# Fitting an antibody to the helices and loop of ribosomal protein bS20

A helical surface that mixes hydrophobic side chains with charges and amides poses a double problem. A binder has to cover the nonpolar patch, and it also has to find partners for the polar groups that it takes away from water. Here the target is small ribosomal subunit protein bS20 from Lysinibacillus sphaericus, and the binder is an antibody Fv.

Target sequence: MPNIKSAIKRVKVNEKANIANSQAKSAMRTTVKKAENAVAENAENKQELLQAAFKSLDKAASKGLIHKNAAARKKSRLAKKA

Starting design: VH: QVQLQESGPGLVKPSETLSLTCTVSGFFDIYHWYHWVRQAPGKGLEWLGVILGNIFIEYNTPFTSRLTISVDTSKNQFSLKLSSVTAADTAVYYCARTKNNAIAHWGQGTLVTVSS VL: EIVLTQSPDFQSVTPKEKVTITCRASQSVSRRLHWYQQKPDQSPKLLIKHASTLESGIPSRFSGSGSGTDFTLTINSLEAEDAATYYCQQDYGDPLTFGQGTKLEIK

Here is the predicted structure of the unmutated complex.
């Protein structure tokens, strides 16, 4: 069993990583939502927002924040509705 | 800034497969919509299909059984294969890319003649 | 499939005249209608996007209008270099379609 100081440090590192991952997921979801709204409104900047959403989904999948299949499914749905 | 160039054989025999490659130079990004469009001699423009990286492909309805569009990201290329060609497939073939939600960048076009 | 019908098919025009080309869609395409110019042995060139937005580098004598099913391309003072074939194109419905083209010649 590791000593108390080692266990405390590990907990603090895990908390910081969890917060960063949650913030990254939230940023990704915001970018995807902007693209969804742009598609629904047929906005003039729809392509730029879609491209940002595709990049954000791929980045999140490569970091393991979402499954690759979930990213692929979402990208395909967005591209089809565009 | 982006430049597209079609390449491939200019003559294809009937019943064979027409194969073309579009090389993208300048700024290449797989998150763009890449199109194939053709034009028979003296005729209008006909959209064949579109590819968006590994995300999405769509073919014009008459071509769904004969047309394959693919991308090779390592070579900055996307390709067209049209099987079982006839004289009706003789055309200038263009590759193109969307910019700001409209097809704005066009290759120079390449004439493909289907003849025995 | 959304059919785009242009009028006229062909027009012989005098320099400095105002030229109007129309495009009618078989059903609404909202404002997702684009105009292209194609000179002999050249690739199509985007002129107008989204019904009325002039593409960068295109002379201001070109303008577009319309929404829904009826669209117009206008050349306010025709120049000799404007002799070409003009196409409308929609990307509102699947598949993408082009009009049949309008050929302009100089008298």
């Amino acid at each position: 069993m590791p000593n108390i100081k080692s266990a405390i440090k590990r907990v603090k590192v895990n908390e910081k990583a969890n917060i960063a991952n949650s913030q990254a997921k939230s940023a990704m979801r915001t970018t995807v939502k902007k693209a969804e709204n742009a598609v629904a409104e047929n906005a003039e900047n729809k392509q730029e927002l879609l491209q940002a959403a595709f990049k954000s989904l791929d980045k999140a999948a490569s970091k393991g924040l979402i499954h690759k299949n979930a990213a692929a499914r979402k990208k395909s749905r967005l591209a089809k509705k565009a | 800034q982006v430049q597209l160039q079609e390449s491939g054989p200019g003559l294809v025999k009937p019943s064979e497969t027409l194969s073309l490659t579009c090389t993208v130079s300048g700024f290449f990004d797989i998150y763009h919509w890449y199109h194939w469009v053709r034009q028979a001699p003296g005729k209008g423009l006909e959209w064949l299909g579109v590819i968006l990286g590994n995300i999405f492909i769509e073919y014009n309805t008459p071509f769904t059984s004969r047309l394959t569009i693919s991308v090779d990201t390592s070579k900055n290329q996307f390709s067209l294969k049209l099987s079982s060609v006839t004289a009706a497939d003789t055309a200038v073939y263009y590759c193109a890319r969307t910019k700001n939600n409209a097809i704005a960048h066009w290759g120079q076009g390449t004439l493909v003649t289907v003849s025995s | 499939e959304i059919v785009l019908t242009q009028s006229p098919d062909f027009q012989s025009v005098t320099p400095k005249e105002k030229v109007t080309i129309t495009c009618r869609a078989s059903q609404s395409v909202s404002r997702r209608l684009h105009w292209y110019q194609q000179k002999p042995d050249q690739s199509p060139k985007l002129l107008i996007k989204h019904a009325s937005t002039l593409e960068s580098g295109i002379p201001s004598r070109f303008s577009g209008s319309g929404s829904g099913t009826d669209f117009t391309l206008t050349i306010n003072s025709l120049e000799a270099e404007d002799a070409a074939t003009y196409y409308c194109q929609q990307d509102y419905g699947d598949p993408l379609t082009f009009g049949q083209g309008t050929k302009l010649e100089i008298k």

All structures and binding outcomes here are computed predictions, not laboratory measurements. Binder residues carry the prefix HC (heavy chain) or LC (light chain), and residues without a prefix belong to the target. Numbering runs sequentially along each chain and follows no antibody scheme.

The site comprises a polar loop from N42 to N45, a helix bearing Q47, L50, Q51, F54 and D58, and a C-terminal stretch from K75 to A82. Each mutant is made from, and compared with, the parent sequence, meaning the best design so far.

## The target's loop and the helix beyond it

HC N101H, in CDR-H3, ranks worse than the starting design. The asparagine donates or accepts hydrogen bonds at the backbone of target E44 and Q47 and rests against Q47. A small amide may suit this junction of loop and helix better than a ring does, but the mutant cannot be placed reliably, so its contacts are unknown.

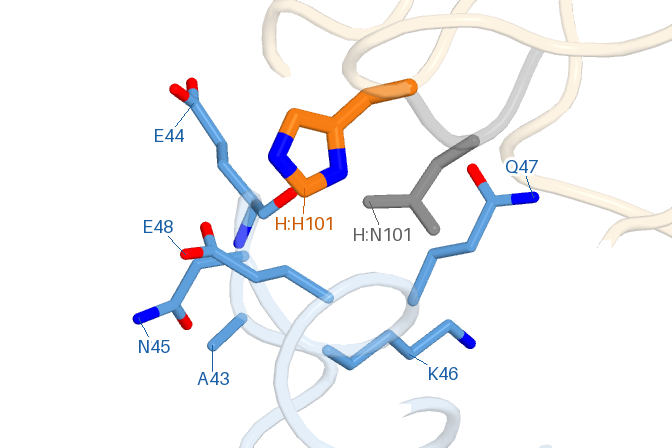
HC N101H beside target residues A43 to E48, with the old side chain in gray, the new one in orange and the target's residues in blue. The close-ups each come from a single predicted structure, whose polar contacts are dashed; the discussion ignores those that don't recur across predictions.

HC H32K in CDR-H1 and HC I55V in CDR-H2 are together predicted to improve binding greatly. Histidine and lysine both only graze Q51, while the smaller valine keeps the isoleucine's contact with K75 and gives up F54.

More happens nearby. HC W33 leaves A82, settles against L50 and Q51, and forms a hydrogen bond to the Q47 backbone, although HC Y31 loses its backbone bond to Q51 and HC F56 leaves K80. Better seating of the tryptophan may explain the gain, but neither change can be credited alone. Both enter the parent sequence.

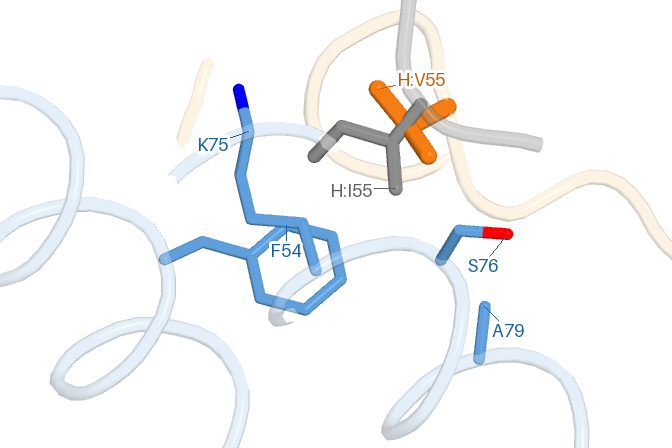
HC I55V with target F54, K75, S76 and A79.

For LC D91S, in CDR-L3, the predicted effect is strongly negative. The aspartate only brushes Q47, and the serine only brushes E44, yet the binder shifts on the target. HC W33 exchanges packing on Q51 for a hydrogen bond, HC L52 loses L50, and HC F56 moves from A82 to L50 and L78. A residue with little direct contact may therefore still help to set the binder's orientation.

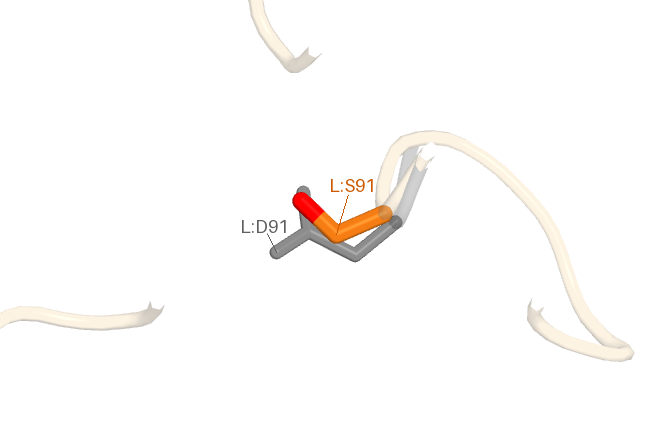
LC D91S, with the old binder superimposed on the new pose and no target residue near enough to draw.

The mutant combining HC Y31R in CDR-H1 with LC D91Q ranks far worse. In the parent sequence, the tyrosine lies against F54, K55 and D58 and forms a hydrogen bond to D58, using both its ring and its polar tip. Arginine could in principle pair with D58, but it lacks that ring. No dependable structure emerges for the mutant, and the loss cannot be divided between the two changes.

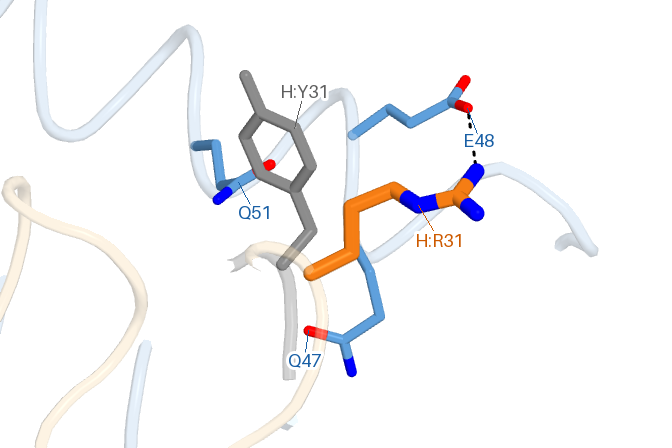
HC Y31R near target Q47, E48 and Q51, with the old binder superimposed on the new pose.

With LC Y92K, in CDR-L3, the antibody is predicted to bind much more weakly. The tyrosine leans on N42, and its backbone forms a hydrogen bond to the same residue. Lysine brings a positive charge to a region that already holds LC R32 and target K46, which may be unfavorable. That remains an inference, because the mutant's placement is uncertain.

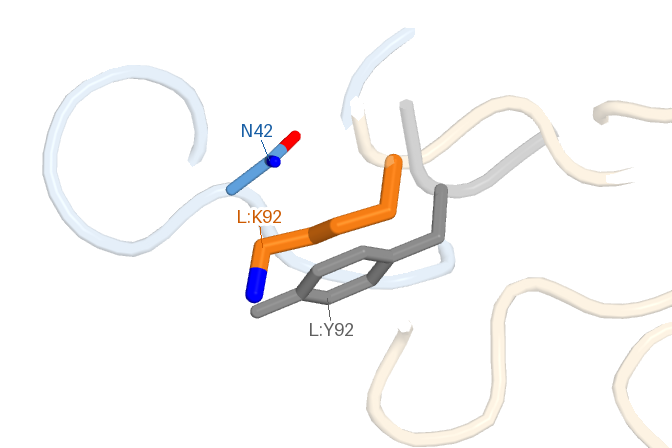
LC Y92K next to target N42.

## The flanks: the C-terminal stretch and the N42 loop

HC E58R, in CDR-H2, is predicted to improve binding. The glutamate has no consistent partner on the target, whereas the arginine reaches the backbone of A79 and forms a hydrogen bond. Carbonyls near the end of a helix often lack partners within it, so a long side chain rich in donors plausibly suits this spot. The change is carried forward.

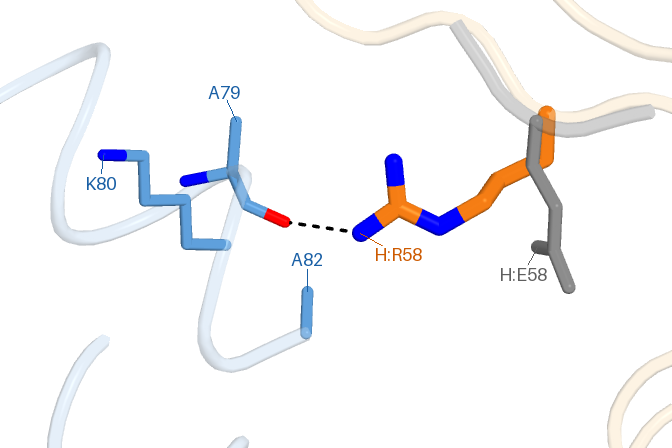
HC E58R with target A79, K80 and A82.

On the other flank, LC R32Y in CDR-L1 ranks far worse. The arginine forms hydrogen bonds to N42 and the A43 backbone and lies against E44, despite the like charge of K46 nearby. Tyrosine removes that repulsion, touches N42 and E44, and bonds to their backbones. However, the bond from the LC Y92 backbone to N42 disappears, which suggests that the rigid ring disturbs the way its neighbors meet the loop.

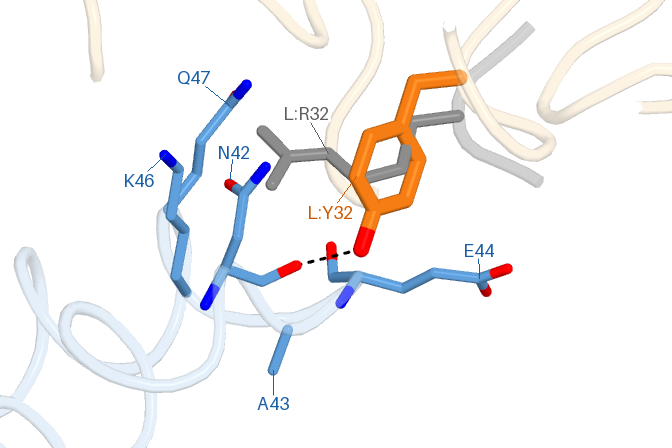
LC R32Y among target N42, A43, E44, K46 and Q47.

Pairing HC G53M in CDR-H2 with LC Y92Q leaves the ranking about the same. Methionine packs against F54, which glycine hardly reaches. Glutamine preserves the tyrosine's backbone bond to N42 and adds a bond to that residue's own backbone. Meanwhile HC W33 loses its packing with Q51, HC L52 with L50, and HC F56 with F54. The gains and losses may cancel, and the parent sequence stays.

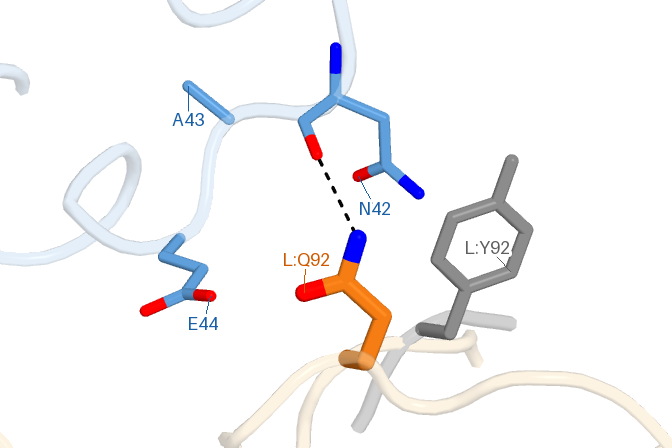
LC Y92Q beside target N42, A43 and E44.

## The helix face from Q47 to F54 and its polar rim

The predicted effect of HC N100Q in CDR-H3 with LC D91N is roughly neutral. HC position 100 bonds to E48 through its backbone, which glutamine does just as asparagine does. LC D91 forms a hydrogen bond to Q47 in the current parent sequence. Its replacement only skims Q47, while LC R31 gains a salt bridge with E44.

Neither change is kept. Since asparagine is tolerated here and serine alone is not, the shape of the side chain at LC position 91 may matter more than its charge.

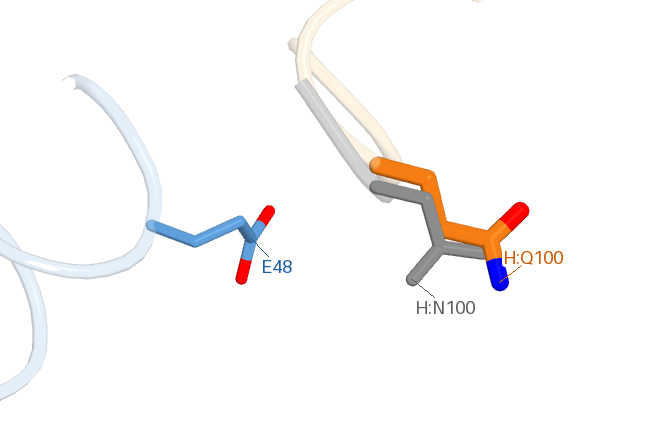
HC N100Q next to target E48.

HC L52F, in CDR-H2, is predicted to impair binding. Leucine and phenylalanine both cover L50, Q51 and F54, so the differences lie elsewhere. HC F56 loses F54 and LC D91 loses its bond to Q47, although HC R58 gains a bond to the K80 backbone and LC R31 a salt bridge with E44. The ring may displace its neighbors without covering any additional target residue.

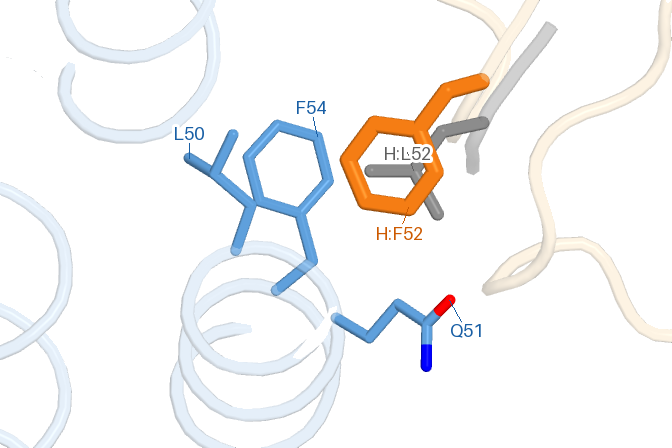
HC L52F against target L50, Q51 and F54.

Together, HC K32S and LC Y92Q rank slightly worse. Serine, like lysine, scarcely meets Q51, and glutamine again keeps the backbone bond to N42. HC Y31 regains its backbone bond to Q51, HC F56 touches L50 and LC R31 touches E44, but HC N101 loses its packing on E48 and its bond to that residue's backbone. This loosening may account for the small decline, which cannot be assigned to either change.

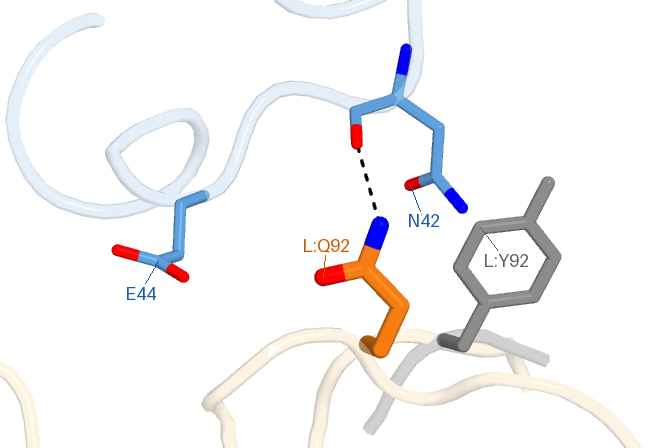
LC Y92Q with target N42 and E44.

LC R31K, in CDR-L1, makes essentially no difference to predicted binding. Both side chains are long and positive, and both make only glancing contact with E44. A conservative change at the rim has little to disturb, and the arginine stays.

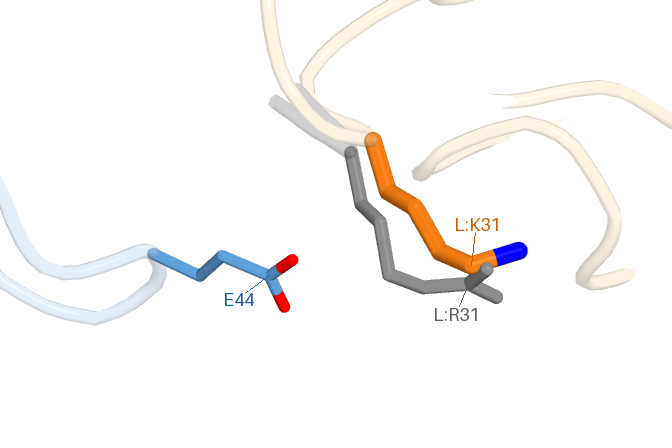
LC R31K near target E44.

A mutant carrying HC L52N and LC D91S is predicted to bind more weakly. Asparagine retains F54 but loses the leucine's contacts with L50 and Q51, and serine gives up the hydrogen bond to Q47. HC W33 also stops packing on Q51, HC F56 leaves F54, and HC N101 loses its bond to the E48 backbone. An amide seems a poor match for this hydrophobic patch, but LC D91S is harmful alone in an earlier parent sequence and could explain the loss.

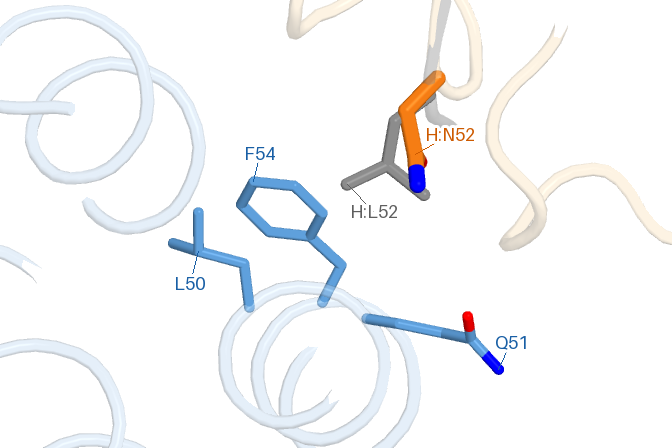
HC L52N facing target L50, Q51 and F54.

HC K32N ranks level with the parent sequence and is not adopted. Asparagine forms a hydrogen bond to Q51, which lysine merely grazes. HC D29 also gains a salt bridge with K55, and HC Y31 a backbone bond to Q51. These contacts do not explain the flat result, though new polar bonds often do little more than repay the cost of displacing water.

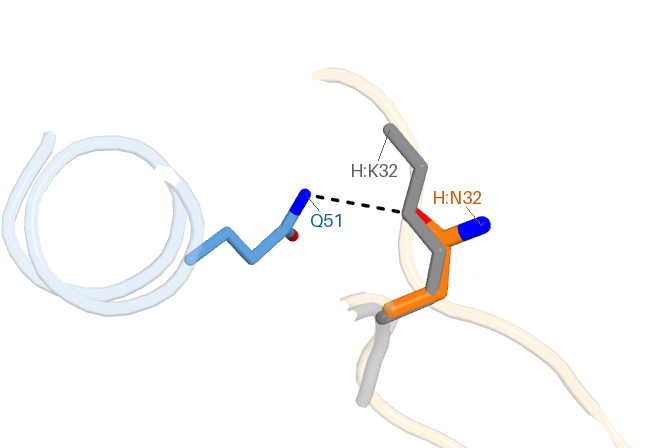
HC K32N beside target Q51.

Combining HC L52W with LC R32Q has little net predicted effect, so neither is kept. Tryptophan holds L50 and F54, gives up Q51, and extends to A79 and A82. Glutamine lacks the arginine's bonds to N42 and A43, but it lies against E44, bonds to its backbone and puts no charge near K46.

Around them, HC D29, HC Y31 and HC K32 pick up contacts with Q51, while HC W33 loses its Q51 packing and its bond to Q47, and HC F56 loses A82. Tryptophan's longer reach may offset the disturbance in a way that phenylalanine's cannot, or the two changes may balance each other.

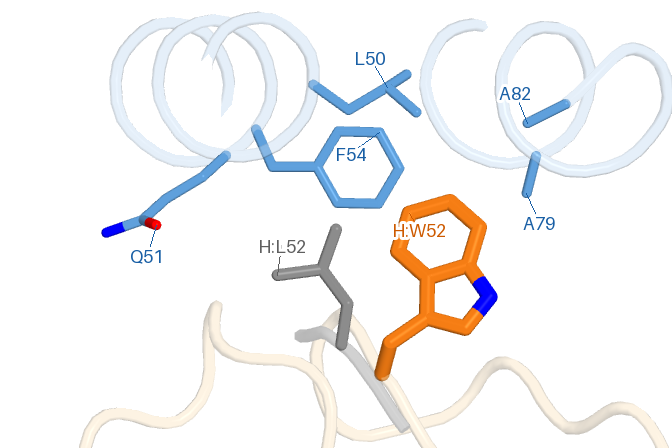
HC L52W among target L50, Q51, F54, A79 and A82.

With HC W33F in CDR-H1 and HC N100K in CDR-H3, the antibody is predicted to bind more tightly. Phenylalanine lacks the ring NH needed for tryptophan's bond to the Q47 backbone, but it still covers Q47, L50 and Q51, and its own backbone now bonds to Q51. Lysine loses the backbone bond to E48 and sits only loosely by Q47, E48 and Q51.

Elsewhere, HC T98 gains a hydrogen bond to Q51, the HC N101 backbone bonds to Q47, and LC R31 pairs with E44. The smaller ring may let neighboring loops settle against the helix, although neither change is tested alone. Both join the parent sequence.

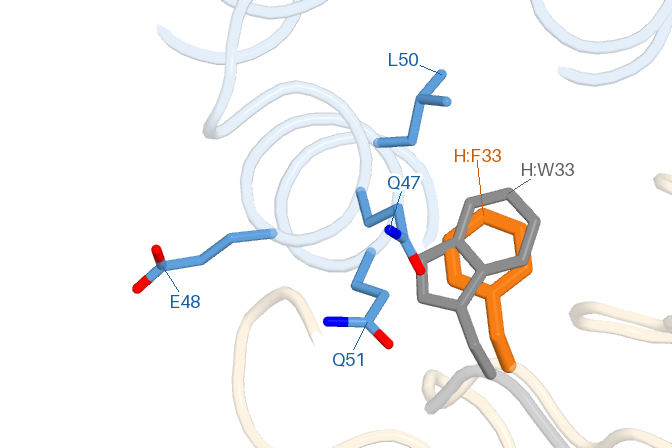
HC W33F with target Q47, E48, L50 and Q51.

LC R32N in CDR-L1 plus LC D94F in CDR-L3 ranks about the same as this new parent sequence, which is retained. The short asparagine loses the arginine's bonds to N42 and A43 and only brushes the loop, but it also removes the like charge near K46. Phenylalanine just reaches A82, where aspartate has no lasting contact. HC K100 gains packing on E48, while HC V55 loses K75 and HC N101 loses its bond to the Q47 backbone. In this pairing, at least, the arginine's bonds appear dispensable.

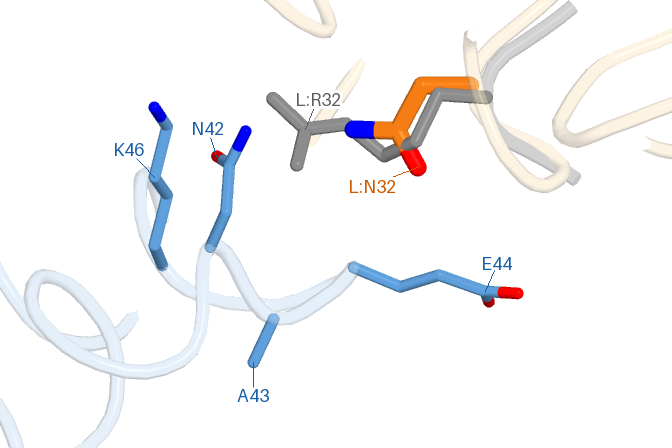
LC R32N near target N42, A43, E44 and K46.

## The interface as a whole

The best design of the series carries HC H32K, HC W33F, HC I55V, HC E58R and HC N100K, with the light chain unchanged. It ranks far better than the starting design, and its interface is predicted with confidence.

Final design: VH: QVQLQESGPGLVKPSETLSLTCTVSGFFDIYKFYHWVRQAPGKGLEWLGVILGNVFIRYNTPFTSRLTISVDTSKNQFSLKLSSVTAADTAVYYCARTKKNAIAHWGQGTLVTVSS VL: EIVLTQSPDFQSVTPKEKVTITCRASQSVSRRLHWYQQKPDQSPKLLIKHASTLESGIPSRFSGSGSGTDFTLTINSLEAEDAATYYCQQDYGDPLTFGQGTKLEIK

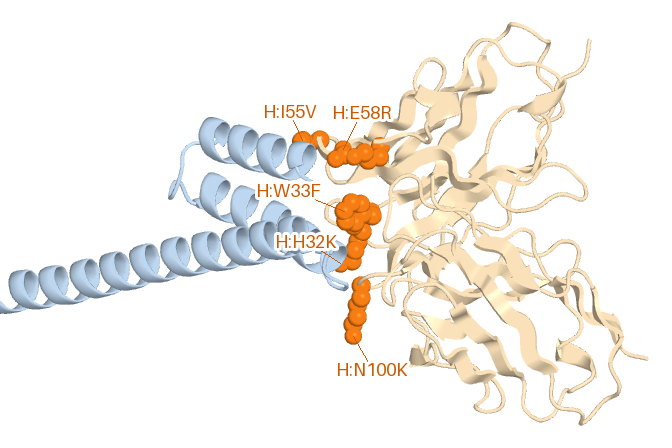
The final complex, with the target in pale blue, the binder in pale orange and the side chains that differ from the start as orange spheres.

The predictions favor a hydrophobic heavy-chain surface over the target's helices. HC F33 and HC L52 cover L50 and Q51, while HC Y31, HC L52 and HC F56 surround F54, with the tyrosine also bonding to D58. An aromatic ring suits HC position 33 and a small branched side chain suits HC position 55, though both choices come from paired changes. At HC position 52, no tested replacement outranks leucine.

Around this core, the predictions favor polar side chains that reach the target's backbone: a compact amide at HC position 101 for Q47 and E48, and arginine at HC position 58 for A79 and A82. LC position 91, facing Q47, suits aspartate or the similarly shaped asparagine. LC position 92 suits tyrosine, or perhaps glutamine, both of which preserve the backbone bond to N42. LC position 32 takes arginine and, in paired changes, tolerates an amide.

The single changes to avoid are histidine at HC position 101, phenylalanine at HC position 52, serine at LC position 91, lysine at LC position 92 and tyrosine at LC position 32. HC Y31R with LC D91Q is also disfavored. Added contacts alone do not reliably improve predicted binding, so each change is best judged together with its effect on its neighbors.